Designing a nanobody against a DUF427 domain-containing protein

The target, a DUF427 domain-containing protein from Hyphomicrobiales: MVTATYSVSGPAPGFVSHPEHEVDIKLFRGTVTVTADGVQIASSKFAVLVRETNHSPVYYLPLEDVNAKVLRDSSHISRCPFKGKARYWNVKIGNHEIDNALWGYEMPYDEVLELAGLVAFYESKVEITATPST

The starting nanobody: QVQLQESGGGLVQSGGSLRLSCAASRNLLRFMTMGWYRQAPGNQRELVASITMFGNLLYVDSVKGRFTISRDIAENTVYLQMNSLNPEDTAVYYCKGRLIEGDDLRDYWGKGTQVTVSS

Computed backbone of the complex, before any changes:
């Protein structure tokens, strides 16, 4: 079993000014697959579904379930006041590179520790299919 | 309901080691994010280390390299190995579990175990 180690960023500051904001994380029972340019680039039975106030639900899945050969580092960074600092990757398939196709939180806030080591993809940039198990 | 029971605290000299255990009453660790928190007098309770249901490890910077969190799913137990202890590590240490199976998040706390590091 391979384990990875991450740092935490402490309590999320966003809940101080927005205590009504909710971030709900639950295990998705099923398989999530991700396809880019007709090529399957990820498949996971260990995805979580994140529901957040004023956001559409987002699947996160372990980075190790993504085909590492198509991943390229991105210098893009964003910050969520509830989840932490997101880092990004590009996806390259042949000569086509999809900028900032996925993101992850390597230093999540305390409230969302489960996201460490997980990544999410933009539905506008790749095809995401979630197939429930029964 | 999950009940968590810490053990292994005590008095140790600076530079010493302790191993904390957190026993869970149910065989649910594979669906739980487990963590160790600590609270010194006059301070807020703070996260020290966590292990997610996926086996990913998280540490605050002040303990990284000195503390190791681990779990034994078959024994329903989470451990915190604490090496190179110093007086700033003195606190009550709490085990926390978050169950993420099903529709509801549920947090469970142990009652705490005292760790005292003398100079």
């Amino acid at each position: 079993m391979v384990t990875a180690t991450y740092s935490v960023s402490g309590p999320a500051p966003g809940f101080v000014s927005h205590p009504e904001h909710e971030v709900d994380i639950k295990l998705f029972r099923g398989t999530v697959t991700v396809t880019a340019d007709g090529v399957q680039i990820a498949s996971s039975k260990f995805a979580v579904l994140v529901r957040e106030t004023n956001h559409s639900p987002v699947y996160y899945l372990p980075l190790e379930d993504v085909n590492a050969k198509v991943l390229r580092d991105s210098s893009h960074i964003s910050r969520c006041p509830f989840k932490g600092k997101a880092r990004y990757w590009n996806v390259k398939i042949g000569n086509h590179e999809i900028d900032n196709a996925l993101w992850g939180y390597e230093m999540p806030y305390d409230e969302v520790l489960e996201l460490a080591g997980l990544v999410a993809f933009y539905e506008s940039k790749v095809e995401i299919t979630a197939t429930p198990s029964t | 309901q999950v009940q968590l029971q810490e053990s292994g605290g005590g008095l140790v000299q600076s530079g010493g080691s302790l191993r904390l255990s957190c026993a869970a009453s149910r065989n649910l660790l594979r669906f739980m994010t487990m963590g160790w928190y600590r609270q010194a007098p006059g301070n807020q309770r703070e996260l020290v280390a966590s292990i997610t249901m996926f086996g990913n490890l998280l540490y605050v910077d002040s303990v990284k390299g000195r503390f190791t969190i681990s779990r034994d799913i078959a024994e329903n137990t989470v451990y915190l190995q604490m090496n190179s202890l110093n007086p700033e590590d003195t606190a009550v240490y709490y085990c926390k579990g978050r169950l993420i199976e099903g529709d509801d998040l549920r947090d469970y706390w142990g009652k705490g175990t005292q760790v005292t590091v003398s100079s």

The site combines the target's N-terminal segment (A4 to V8), a hydrophobic patch (L27, F46, V48, L118) and the helical residues L113 and E114. The binder's CDR2 pairs backbones with the N-terminal segment and covers the patch, while CDR3 forms salt bridges with target K26, R29 and E114.

Residues are numbered sequentially along each chain, not by an antibody scheme. Each edit is made on the best binder so far, called the template. All structures and effects on binding are computed predictions, not measurements.

1. R98F replaces a CDR3 arginine that forms a salt bridge with target E114 and a hydrogen bond to the E111 backbone. The predicted effect on binding is a large impairment. The model cannot place this binder with confidence, so the new contacts are unknown. Phenylalanine has neither a charge nor a side-chain donor, which probably suits this acidic spot poorly.

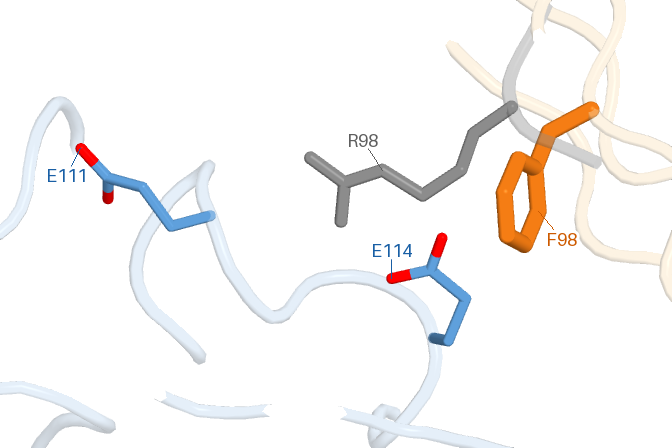
R98F, with the old side chain in gray, the new one in orange, and target E111 and E114 in blue. Each close-up shows one of several predicted models, with close polar atoms joined by dashes; the text follows the consensus of the predictions, so the two can differ.

2. T52S removes a methyl group from a CDR2 residue that only grazes target L113 and E114. The edit is predicted to make the nanobody bind far worse. No reliable pose emerges, and such faint contacts do not explain the loss. The branched threonine may help hold CDR2 in shape.

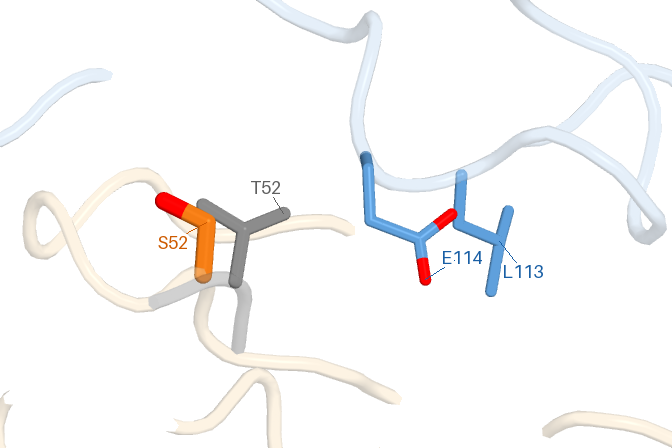
T52S beside target L113 and E114.

3. Y59W enlarges a CDR2 residue that rests on target T5 and pairs backbones with Y6 and V8. Introduced into the template, it produces a large loss in modelled binding. W59 keeps those contacts, but hydrogen bonds from binder T33 to target E114 and from binder K64 to target S7 disappear. The larger ring may shift the binder, though the contacts hardly account for so large a loss.

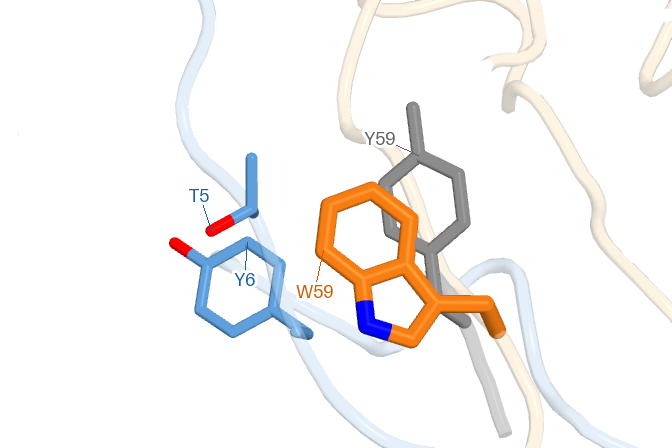
Y59W with target T5 and Y6.

4. L57G strips the side chain from a CDR2 residue that lies against target T5 and pairs backbones with A4 and Y6. The expected result is impaired binding. G57 keeps the pairing but loses the packing, and binder T33 and R98 lose hydrogen bonds to target E114 and E111, respectively. Flexible glycine probably makes this strand harder to hold in place.

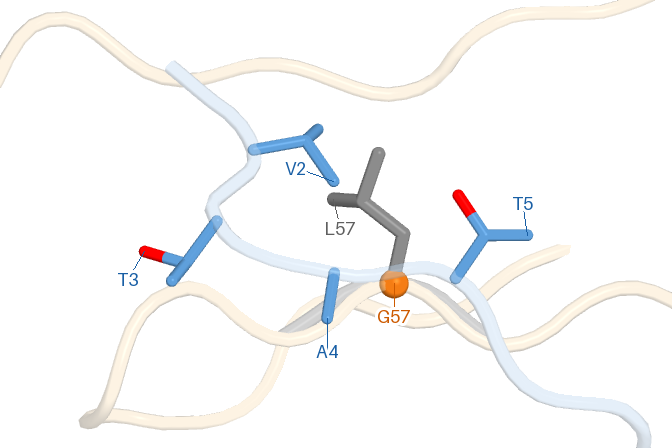
L57G alongside target V2, T3, A4 and T5.

5. I100N puts an amide in place of a CDR3 isoleucine that leans on target E114. The nanobody is predicted to bind better, and this design becomes the template. N100 hydrogen-bonds to target E114 and the I25 backbone, and pairs backbones with L27. Binder S50, M53 and F54 gain packing, while T33 and N56 give up hydrogen bonds. An amide likely suits a carboxylate and an exposed backbone better than a hydrocarbon does.

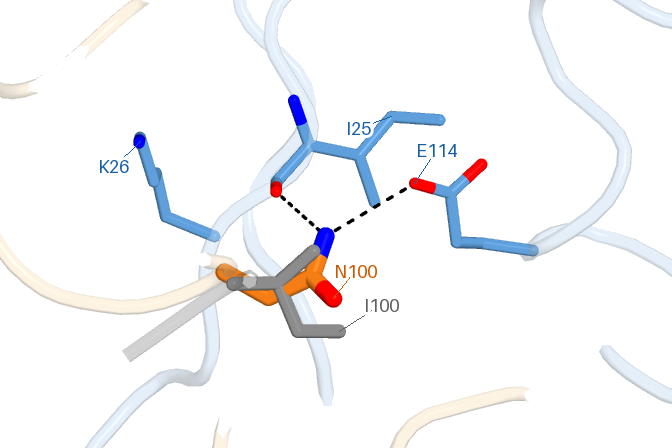
I100N with target I25, K26 and E114.

6. F54W enlarges a CDR2 ring nestled among target M1, L27, F46, V48 and L118. In the template, it produces a loss in predicted binding. W54 keeps M1, V48 and L118 but trades L27 and F46 for E114, which binder M53 no longer touches. The indole seems to fit the hydrophobic patch less well than the smaller ring.

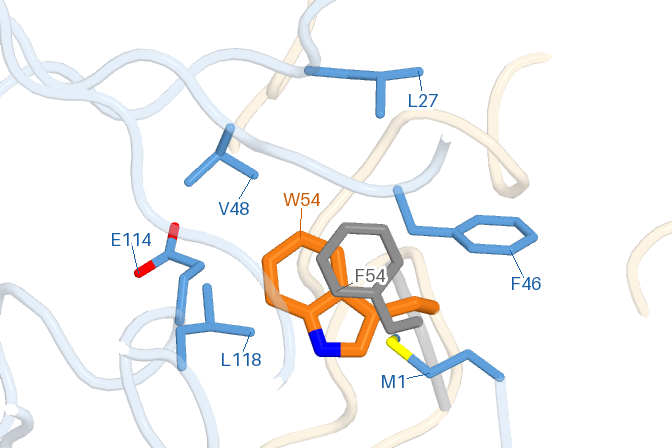
F54W among target M1, L27, F46, V48, E114 and L118.

7. R98N puts a short, neutral amide in place of the arginine that engages target E114 and the E111 backbone. A large impairment of binding is predicted. N98 makes no consistent contact with the target. Taken with R98F, this suggests that the position needs arginine's reach and charge, and that bulk or polarity alone is insufficient.

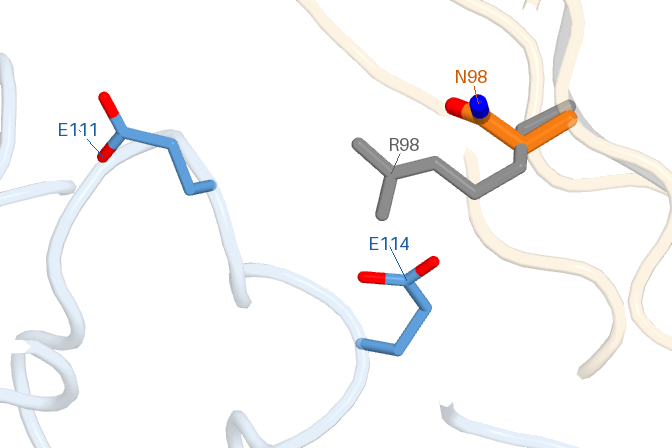
R98N near target E111 and E114.

8. M53F makes aromatic a CDR2 residue that touches target L27 and E114. The edit is expected to make the nanobody bind better, and it joins I100N in the template. F53 keeps both contacts and reaches target V48. Binder T52 now packs against target E114, while binder F54 leaves target L27. A rigid ring probably fills this part of the patch more fully than methionine.

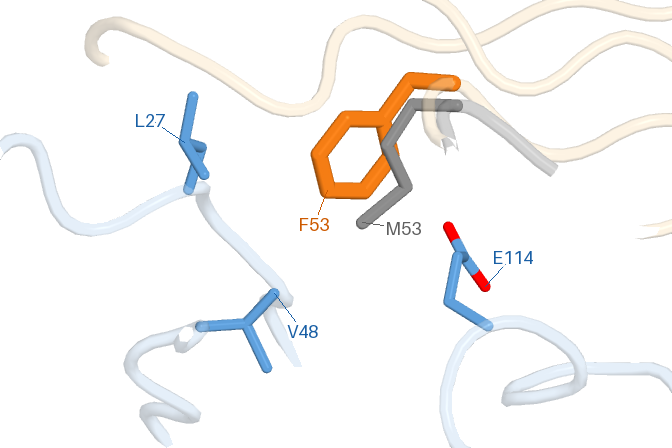
M53F with target L27, V48 and E114.

9. E101L replaces a CDR3 glutamate that forms a salt bridge with target R29. Introduced into the template, it yields a computed gain in binding and is carried forward. L101 lies against target L27 and R29. Binder F31 also gains contact with L27, while F53 loses target E114. An exposed salt bridge is often worth little in water, so covering L27 may be the better bargain.

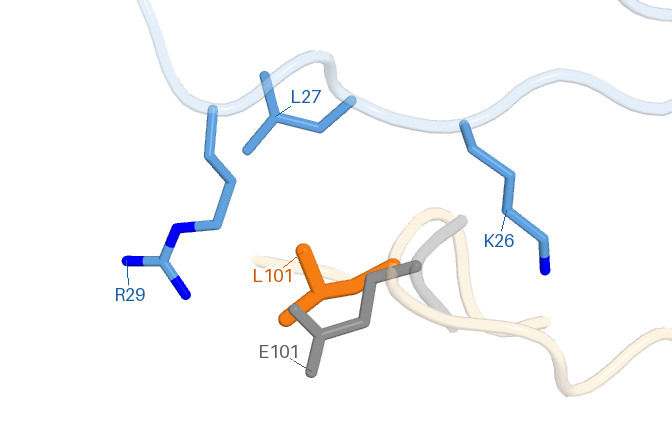
E101L beside target K26, L27 and R29.

10. D103E lengthens a CDR3 acid that, in this template, only brushes target K26. For predicted binding it is a probable wash, and the template keeps D103. E103 is just as marginal a neighbour of K26, so the extra length apparently adds nothing.

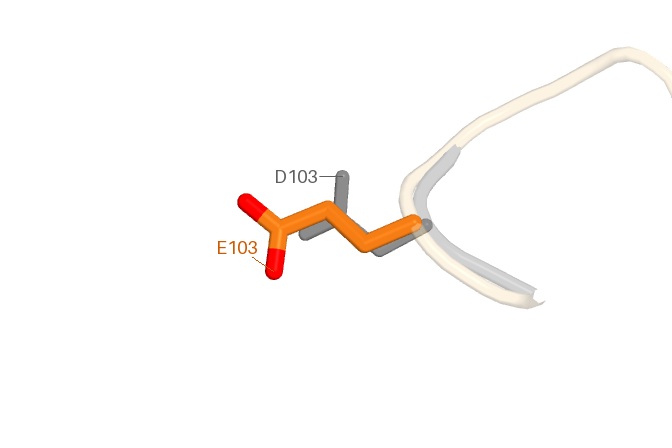
D103E, with no target residue close enough to be drawn.

11. D104E lengthens the next CDR3 acid, whose backbone hydrogen-bonds to target K26. The nanobody is predicted to bind about as before, so D104 stays. E104 retains the bond, although binder T52 slips off target E114. A backbone contact is presumably indifferent to so mild a change of side chain.

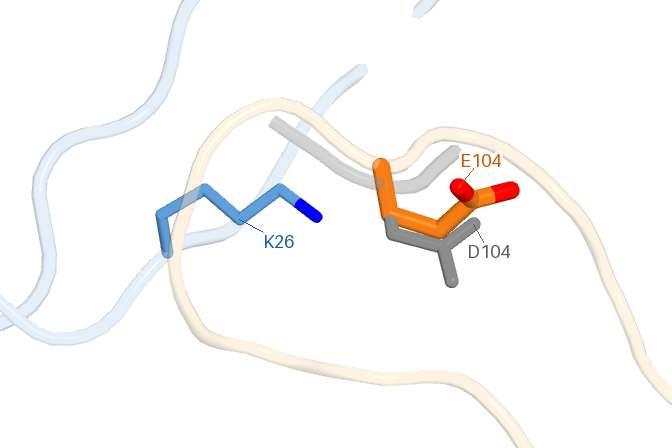
D104E near target K26.

12. L101N swaps the leucine resting on target L27 and R29 for a polar residue of similar size. In the template, it brings a loss in modelled binding. N101 makes a backbone hydrogen bond to R29 but loses the packing. Despite some gains in CDR2, binder F31 loses target L27, and binder R98 loses its bonds to target E111 and E114. Nonpolar packing here may help seat the rest of CDR3.

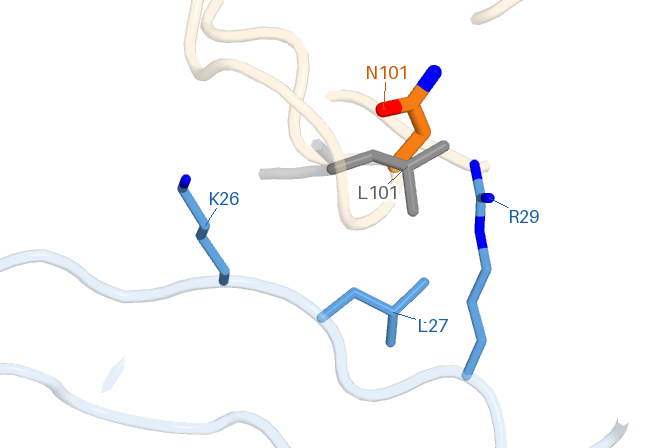
L101N with target K26, L27 and R29.

13. L101I exchanges the same leucine, on target L27 and R29, for its isomer. The prediction is little change in binding, and L101 stays. I101 still covers L27 and forms a backbone hydrogen bond to target K26, but no longer touches R29. Hydrophobic contact with L27 seems to matter more than the exact branching.

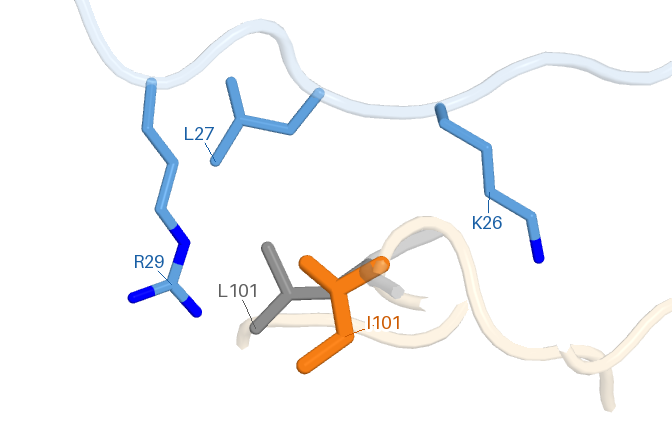
L101I with target K26, L27 and R29.

14. N100I restores the starting residue in place of the asparagine bonded to target I25, L27 and E114. The edit is predicted to make the nanobody bind worse. I100 pairs backbones with L27 and packs against it, but the hydrogen bonds to I25 and E114 vanish, and binder T52, F54 and L101 each lose some packing. As in trial 5, the amide's hydrogen bonds appear to be worth more than hydrophobic contact.

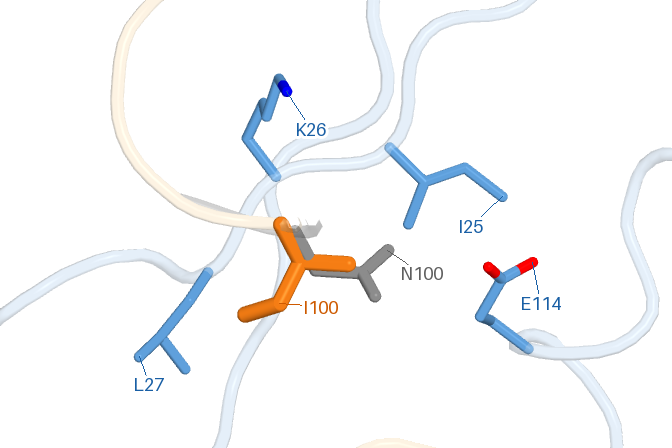
N100I among target I25, K26, L27 and E114.

15. N100R puts a long cation in place of that asparagine, the partner of target I25, L27 and E114. Introduced into the template, it produces a loss in predicted binding. R100 keeps the bonds to I25 and L27 and forms salt bridges with target D24 and E114, yet binder R98 loses its hold on target E111 and E114. The arginines probably compete for E114, so an edit can gain local contacts while costing more elsewhere.

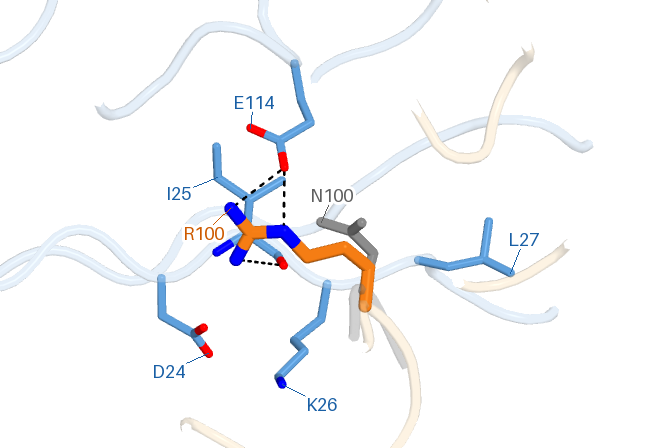
N100R among target D24, I25, K26, L27 and E114.

The best design carries M53F, I100N and E101L, and is predicted to bind far better than the start: QVQLQESGGGLVQSGGSLRLSCAASRNLLRFMTMGWYRQAPGNQRELVASITFFGNLLYVDSVKGRFTISRDIAENTVYLQMNSLNPEDTAVYYCKGRLNLGDDLRDYWGKGTQVTVSS

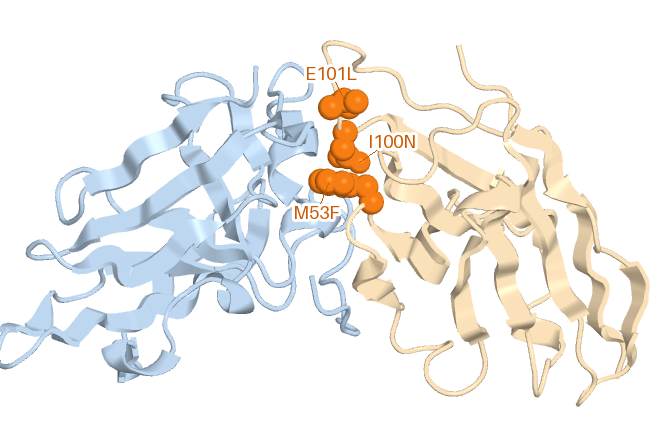
The final complex, with the target in pale blue, the binder in pale orange, and the side chains that differ from the start as orange spheres.

The predictions favor a binder whose CDR2 pairs with the target's N-terminal segment through L57 and Y59, with threonine kept at 52. Over the target's hydrophobic patch, they favor phenylalanine at binder positions 53 and 54, and leucine or isoleucine at 101 to cover target L27. Target E114 is best served by a long cation at binder position 98 and a neutral amide at 100 that also bonds to the target backbone. Either acid is tolerated at 103 and 104.

The predictions disfavor replacing binder R98, trimming T52 or L57, and enlarging F54 or Y59 to tryptophan. They also argue against isoleucine or arginine at 100, and against glutamate or asparagine at 101.